The target was deoxyribose-phosphate aldolase from Corynebacterium.

Target sequence: MTWLMALHPGVTDEQIRARMEQAAQEGAAAVVIPPHKLHLVQHASVPVLSTAGWPSGNHAPLIKASEARLAVQTGAEGVLAMLDQAGDESHFFSEVALLTEAVPEPAGLWIVLGPDSDPAQHEARAEQARAMGVRGVISAAAARGCGRLYPDRVEI

Starting minibinder sequence: HNFGMSAEMFEAIKKAADTNKNLKEFLKHYLRLIKEGSDEAELEAWERVLPRMLYKELQRRAAQ

Predicted structure:
Amino acid sequence: MTWLMALHPGVTDEQIRARMEQAAQEGAAAVVIPPHKLHLVQHASVPVLSTAGWPSGNHAPLIKASEARLAVQTGAEGVLAMLDQAGDESHFFSEVALLTEAVPEPAGLWIVLGPDSDPAQHEARAEQARAMGVRGVISAAAARGCGRLYPDRVEI
Amino acid sequence: HNFGMSAEMFEAIKKAADTNKNLKEFLKHYLRLIKEGSDEAELEAWERVLPRMLYKELQRRAAQ
Repeated sequence: MTWLMALHPGVTDEQIRARMEQAAQEGAAAVVIPPHKLHLVQHASVPVLSTAGWPSGNHAPLIKASEARLAVQTGAEGVLAMLDQAGDESHFFSEVALLTEAVPEPAGLWIVLGPDSDPAQHEARAEQARAMGVRGVISAAAARGCGRLYPDRVEI
Repeated sequence: HNFGMSAEMFEAIKKAADTNKNLKEFLKHYLRLIKEGSDEAELEAWERVLPRMLYKELQRRAAQ
């Protein structure tokens, strides 16, 4: 499964339209675009996702939740949220709880989870996010590409 | 009432948390936020998240 992304700083309307055409030609599962550009793609045949807190993850949790809510209200089928990449457990719980409430079903929430020196603790946080209703967890390494994302681990 | 969920719902969540590690951690976090006087928006989010998690847990138990 592949998502195409049009998230680089200064992305133009024409670049977003080109990504949408590319997604249709390649059979990509979705295109991820900035929330302020969702008006360009409201009749798209390819699923459209948007972002919250992209790319730094340094936004306040309530601001990320507000950005995600607005994206869903503007027609995004899901939101890719950049979490605080160095947040402690309490901050992680706060971000995910607020984001899951901002992105109600049938829309999907995916999160970019920061790296952890302990792989078991990283997986425990990913499991906790799924338990709260997150549809998918993406590693920071997988998210750093500016053109393509392989969201993998589709639930069965 | 400002506790945001019924006493019945809260007791059901507490009971389910005895055997669900994630629900236990989230309930502990919620109770800490209440005690420390936390952000109302986050508290309201948890008051929707915790019942949703209880429902999922009960479905899982019924499928066993």

All structures and binding effects described here were computed, and only experiments could confirm them.

The first variant, E42N in binder helix 3, scored below the starting design. Asparagine kept the glutamate's hydrogen bond to target S94 but no longer reached target L98. Elsewhere, binder R52 gained a hydrogen bond to target T100, and binder N22 lost contact with target Q128. The reduced packing may explain the decline.

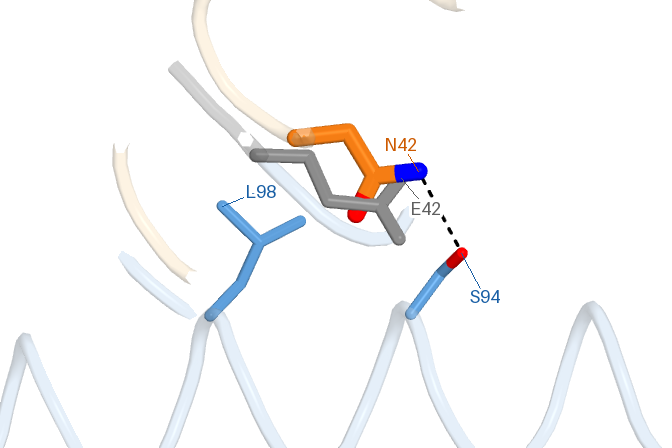
E42N beside target S94 and L98, with the old side chain in gray, the new one in orange and target residues in blue. These views use one predicted model apiece and draw its polar contacts as dashes; the text counts only contacts that most of the models share.

N22E, in binder helix 2, scored far below the starting design. The asparagine had rested against target Q128, whereas the variant could not be placed reliably on the target. A new negative charge near target E127 may have been unfavorable.

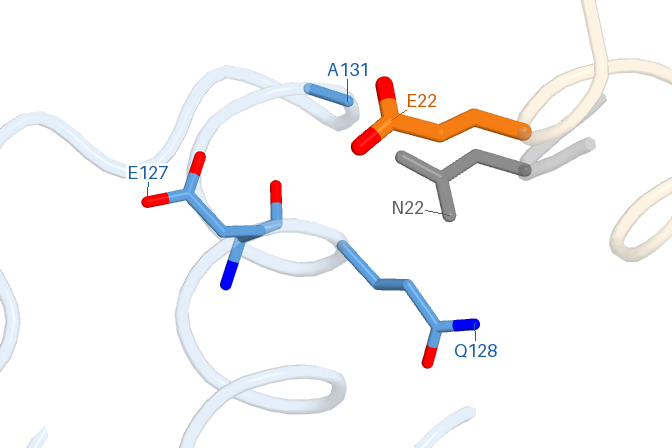
N22E with target E127, Q128 and A131.

F26K, one turn further along helix 2, was predicted to be very harmful. The phenylalanine had lain against target F93, Q128 and M132, and no dependable binding mode emerged with lysine. This largely hydrophobic patch probably offered little compensation for burying a charge.

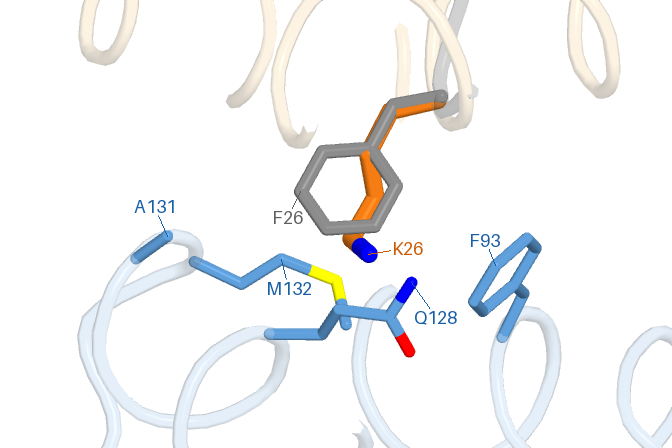
F26K overlaid on the earlier design's pose, with target F93, Q128, A131 and M132.

Combining F26Y with R52L in helix 3 also scored far below the start, leaving the binder's position uncertain. Tyrosine added a hydroxyl at the hydrophobic patch. Leucine could form neither the arginine's salt bridge to target E101 nor its hydrogen bond to the backbone of target M132. Either mutation could have been responsible.

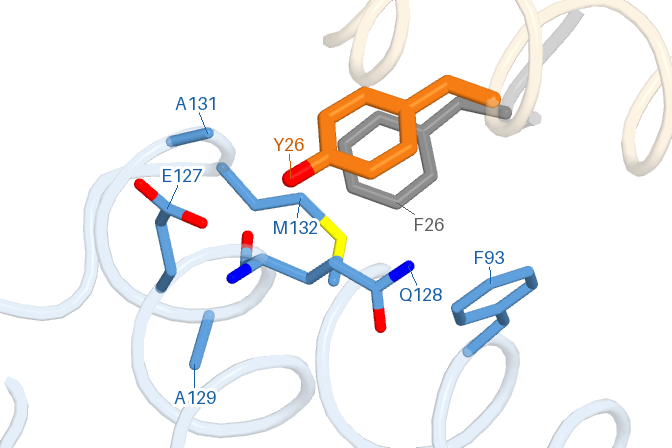
F26Y overlaid on the earlier design's pose, with target F93, E127, Q128, A129, A131 and M132.

The pair R32K and R52N was predicted to be strongly harmful. Binder R32, in helix 2, had hydrogen-bonded to target S90, and R52 had reached target E101 and M132. Both replacements were shorter, and asparagine was also uncharged. Those polar links may have suffered, but there was no reliable complex in which to check.

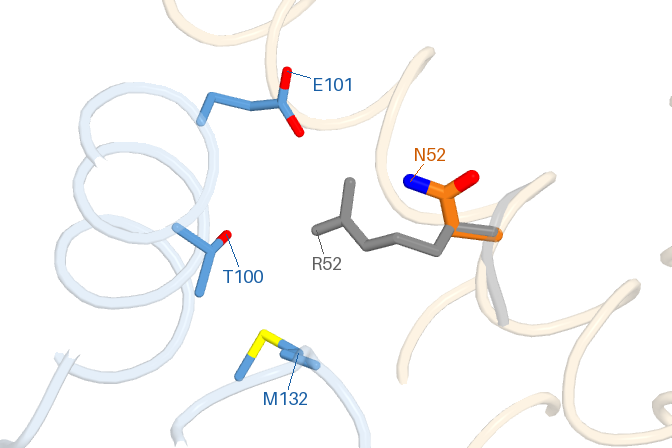
R52N overlaid on the earlier design's pose, with target T100, E101 and M132.

A variant carrying E25R in helix 2 and W46Y in helix 3 scored above the starting design. Binder E25 had sat near the like charge of target E89, and arginine turned that repulsion into a salt bridge while still touching target F93. Tyrosine kept the tryptophan's packing against target F93 and A97, gave up M132, and hydrogen-bonded to both the side chain and backbone of S94. Binder K21 also gained a salt bridge to target E127, although R52 lost its bond to the target backbone. The two contributions could not be separated, and both mutations were carried forward in what became the current lead.

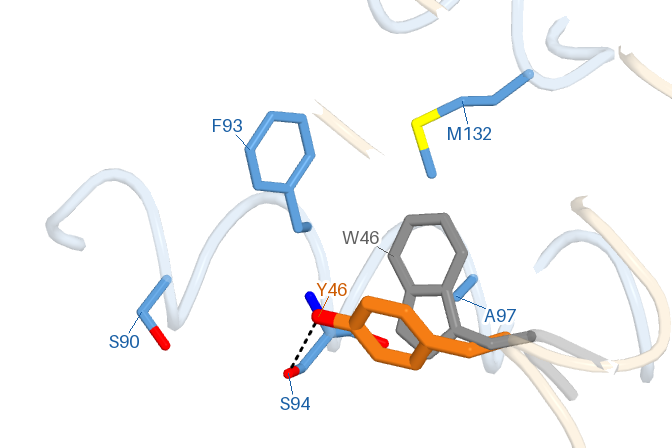
W46Y with target S90, F93, S94, A97 and M132.

F26L together with R52E scored far below the current lead and gave no trustworthy complex. In the lead, binder F26 touched target F93, A97 and M132, and R52 hydrogen-bonded to target T100. Leucine preserved hydrophobic character, whereas glutamate reversed a charge near target E101. Repulsion was thus a plausible cause, though the pair did not isolate it.

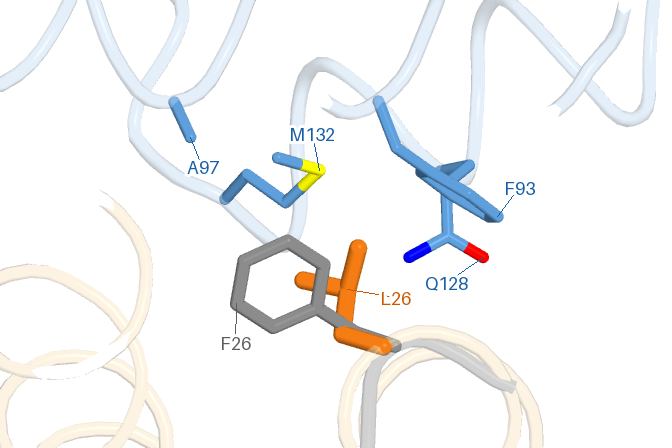
F26L overlaid on the earlier design's pose, with target F93, A97, Q128 and M132.

A41I, in helix 3, was predicted to be harmless, scoring about level with the current lead. Alanine had only grazed target L62 and L98. The larger isoleucine settled against L62, while binder R52 lost its hydrogen bond to target T100. The extra bulk brought no net benefit, and alanine stayed.

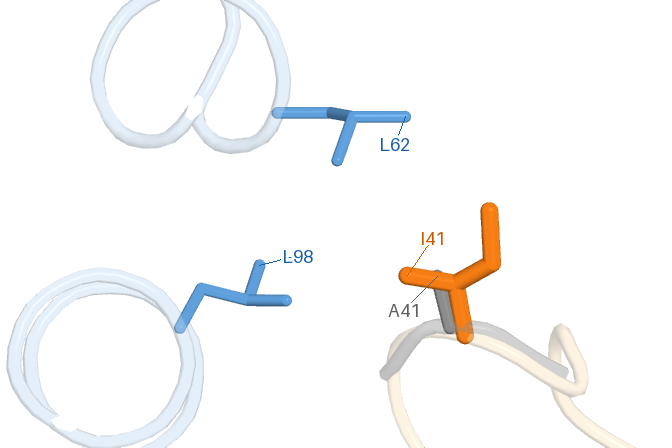
A41I with target L62 and L98.

On its own, F26V scored below the current lead. Valine still touched target F93 and M132 but not A97. The salt bridge from binder K21 to target E127 also disappeared, as did a hydrogen bond from binder K56 to the backbone of target R130. A small side chain branched at its beta carbon may have suited both the patch and the helix less well.

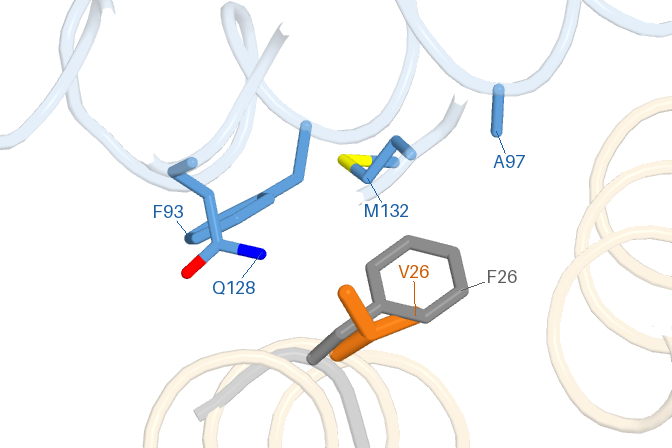
F26V with target F93, A97, Q128 and M132.

E42D was predicted to be very harmful. Glutamate had packed against and hydrogen-bonded to target S94, but with aspartate the binder found no well-defined position. Since the charge was unchanged, the shorter side chain may have held its carboxylate in a less suitable place.

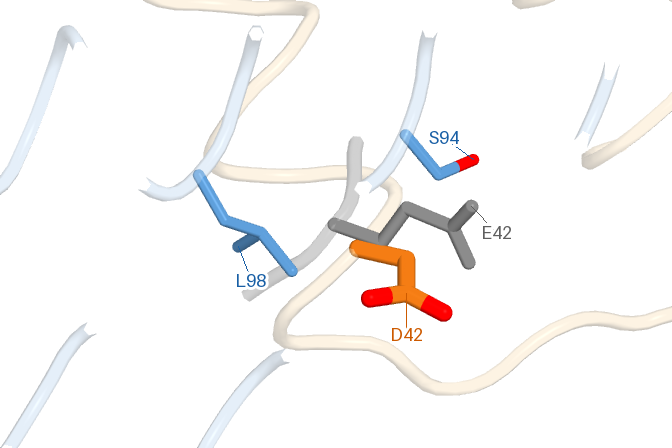
E42D with target S94 and L98.

The variant with N22H and Y46F scored about the same as the current lead and was not kept. Histidine retained the asparagine's contacts with target Q128 and A131, adding packing against E127 and another hydrogen bond to Q128. Phenylalanine packed against target F93, S94 and A97 as tyrosine had, but could not hydrogen-bond to S94. Binder K21, E42 and R52 also lost contacts. Either gains offset losses, or the tyrosine hydroxyl mattered little.

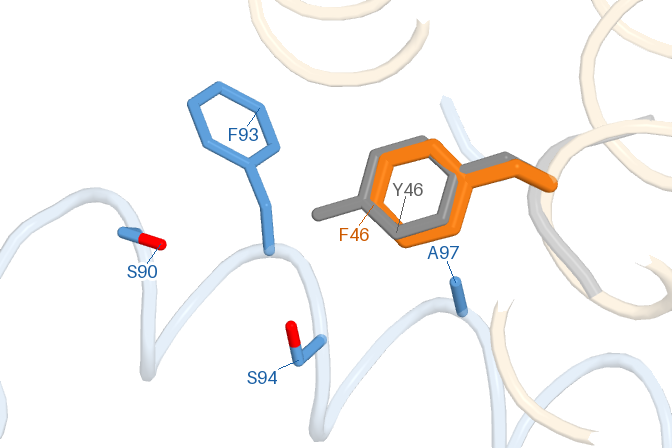
Y46F with target S90, F93, S94 and A97.

With Y46E, the design scored far below the current lead and had no reliable placement. Glutamate removed the ring that had covered target F93, S94 and A97 and put a charge in its place. Tryptophan, tyrosine and phenylalanine had all been accommodated, which suggested that aromatic packing was this position's main contribution.

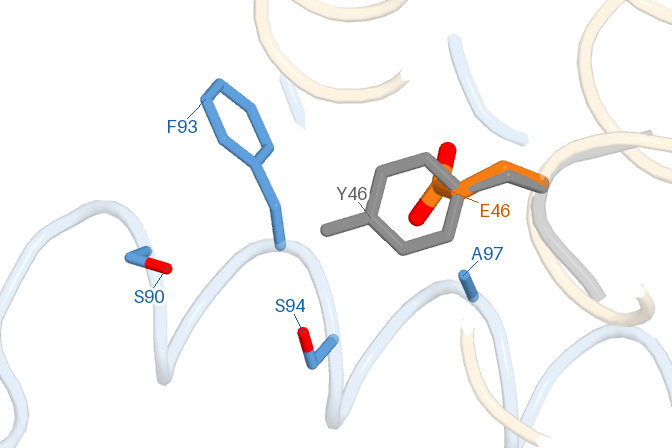
Y46E overlaid on the earlier design's pose, with target S90, F93, S94 and A97.

Together, R25K and A45V were predicted to be strongly harmful. Binder R25 had paired with target E89, and A45 in helix 3 had fitted against target A97 and L98. Valine might have crowded that fit, or lysine might have replaced arginine poorly, but the modelled complex was too uncertain to tell.

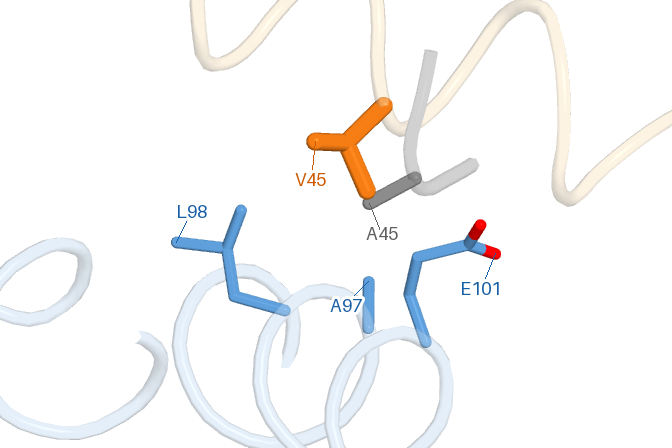
A45V with target A97, L98 and E101.

E42V scored above the current lead and was carried forward. Valine gave up the glutamate's hydrogen bond and packing at target S94 and leaned on target L98 instead. Given the results with asparagine and aspartate, a short side chain beside this leucine apparently did better when nonpolar, even at the cost of a hydrogen bond.

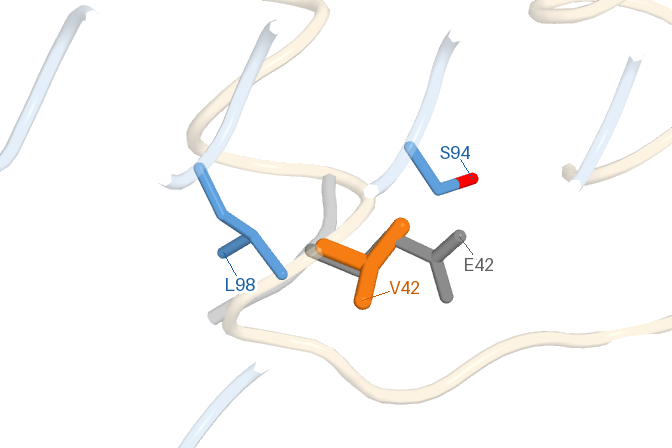
E42V with target S94 and L98.

Adding N22Q and V49I to this new lead was predicted to be harmful. Glutamine kept the contacts with target Q128 and A131, and isoleucine in helix 3 added target T100 to the valine's contacts with A97 and M132. Binder R25 regained a salt bridge to target E89 that was absent from the new lead. However, binder Y46 lost its hydrogen bonds to target S94, and K21 its salt bridge to target E127. The larger side chains may have shifted the fit.

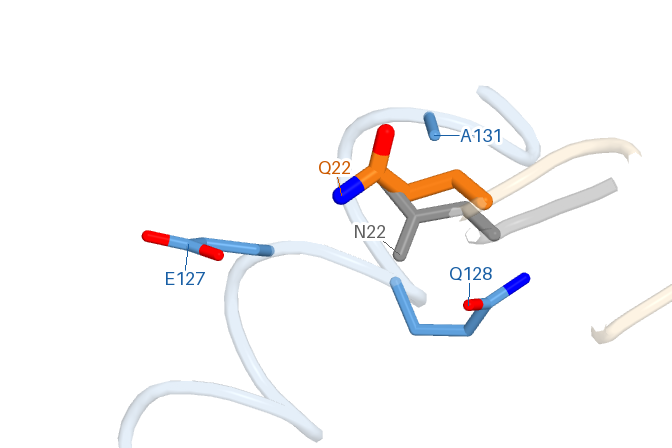
N22Q with target E127, Q128 and A131.

The F26I variant scored below the current lead. Like valine, isoleucine kept target F93 and M132 but lost A97, and binder K56 lost its bond to the backbone of target R130. Contacts gained by binder R25 with target E89 and Q128 did not compensate. Beta branching again seemed a poor match for this helical position.

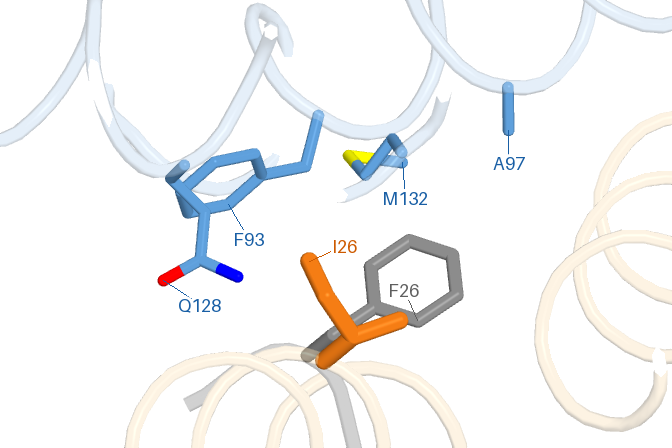
F26I with target F93, A97, Q128 and M132.

The combination of N22P, F26L and R48G was predicted to be helpful and became the current lead. Proline kept the backbone hydrogen bond to target Q128 and the packing against A131, but no longer packed against Q128. Leucine touched target F93 and M132 without A97, and glycine in helix 3 gave up most of the arginine's contact with target E101.

Elsewhere, binder A41 met target L62, binder V49 met target E101, and binder R52 recovered its hydrogen bond to the backbone of target M132. Binder K21, V42 and K56 lost their links to target E127, L98 and R130, respectively. These mixed changes did not clearly explain the gain, and no single mutation could be credited. Leucine's presence here did suggest that R52E had been the larger problem in the earlier pair.

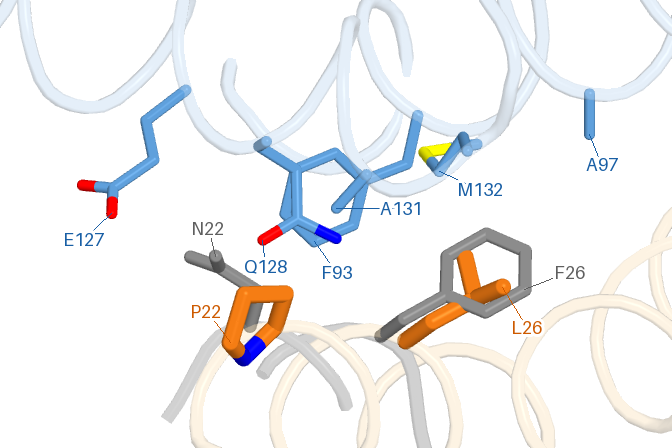
F26L and N22P with target F93, A97, E127, Q128, A131 and M132.

This last variant was the best overall and scored far above the start, with a confidently predicted interface. It carried N22P, E25R, F26L, E42V, W46Y and R48G.

Final minibinder sequence: HNFGMSAEMFEAIKKAADTNKPLKRLLKHYLRLIKEGSDEAVLEAYEGVLPRMLYKELQRRAAQ

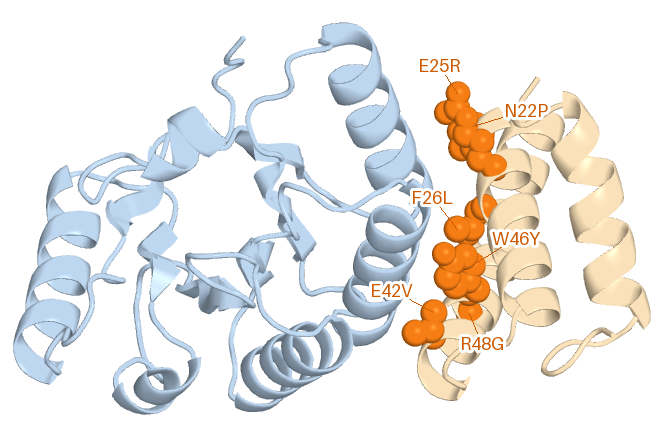
The final complex, with the target in pale blue, the binder in pale orange and side chains that differ from the start as orange spheres.

The predictions favored a binder whose helices 2 and 3 covered target F93, A97, L98, A131 and M132 with hydrophobic side chains. That meant an aromatic ring at binder position 46 and phenylalanine or, in the final combination, leucine at 26, supported by A45, V49 and M53. Valine did best at 42, and position 41 accepted alanine or isoleucine.

Around that core, the favored designs kept arginines at 25 and 52, near target E89 and E101, with H29 against target S90 and F93 and an uncharged residue at 22 beside target Q128. Every replacement of R52 scored far lower, although each came with a second mutation. The predictions argued against lysine or beta-branched residues at 26, glutamate at 22 or 46, and short polar side chains at 42.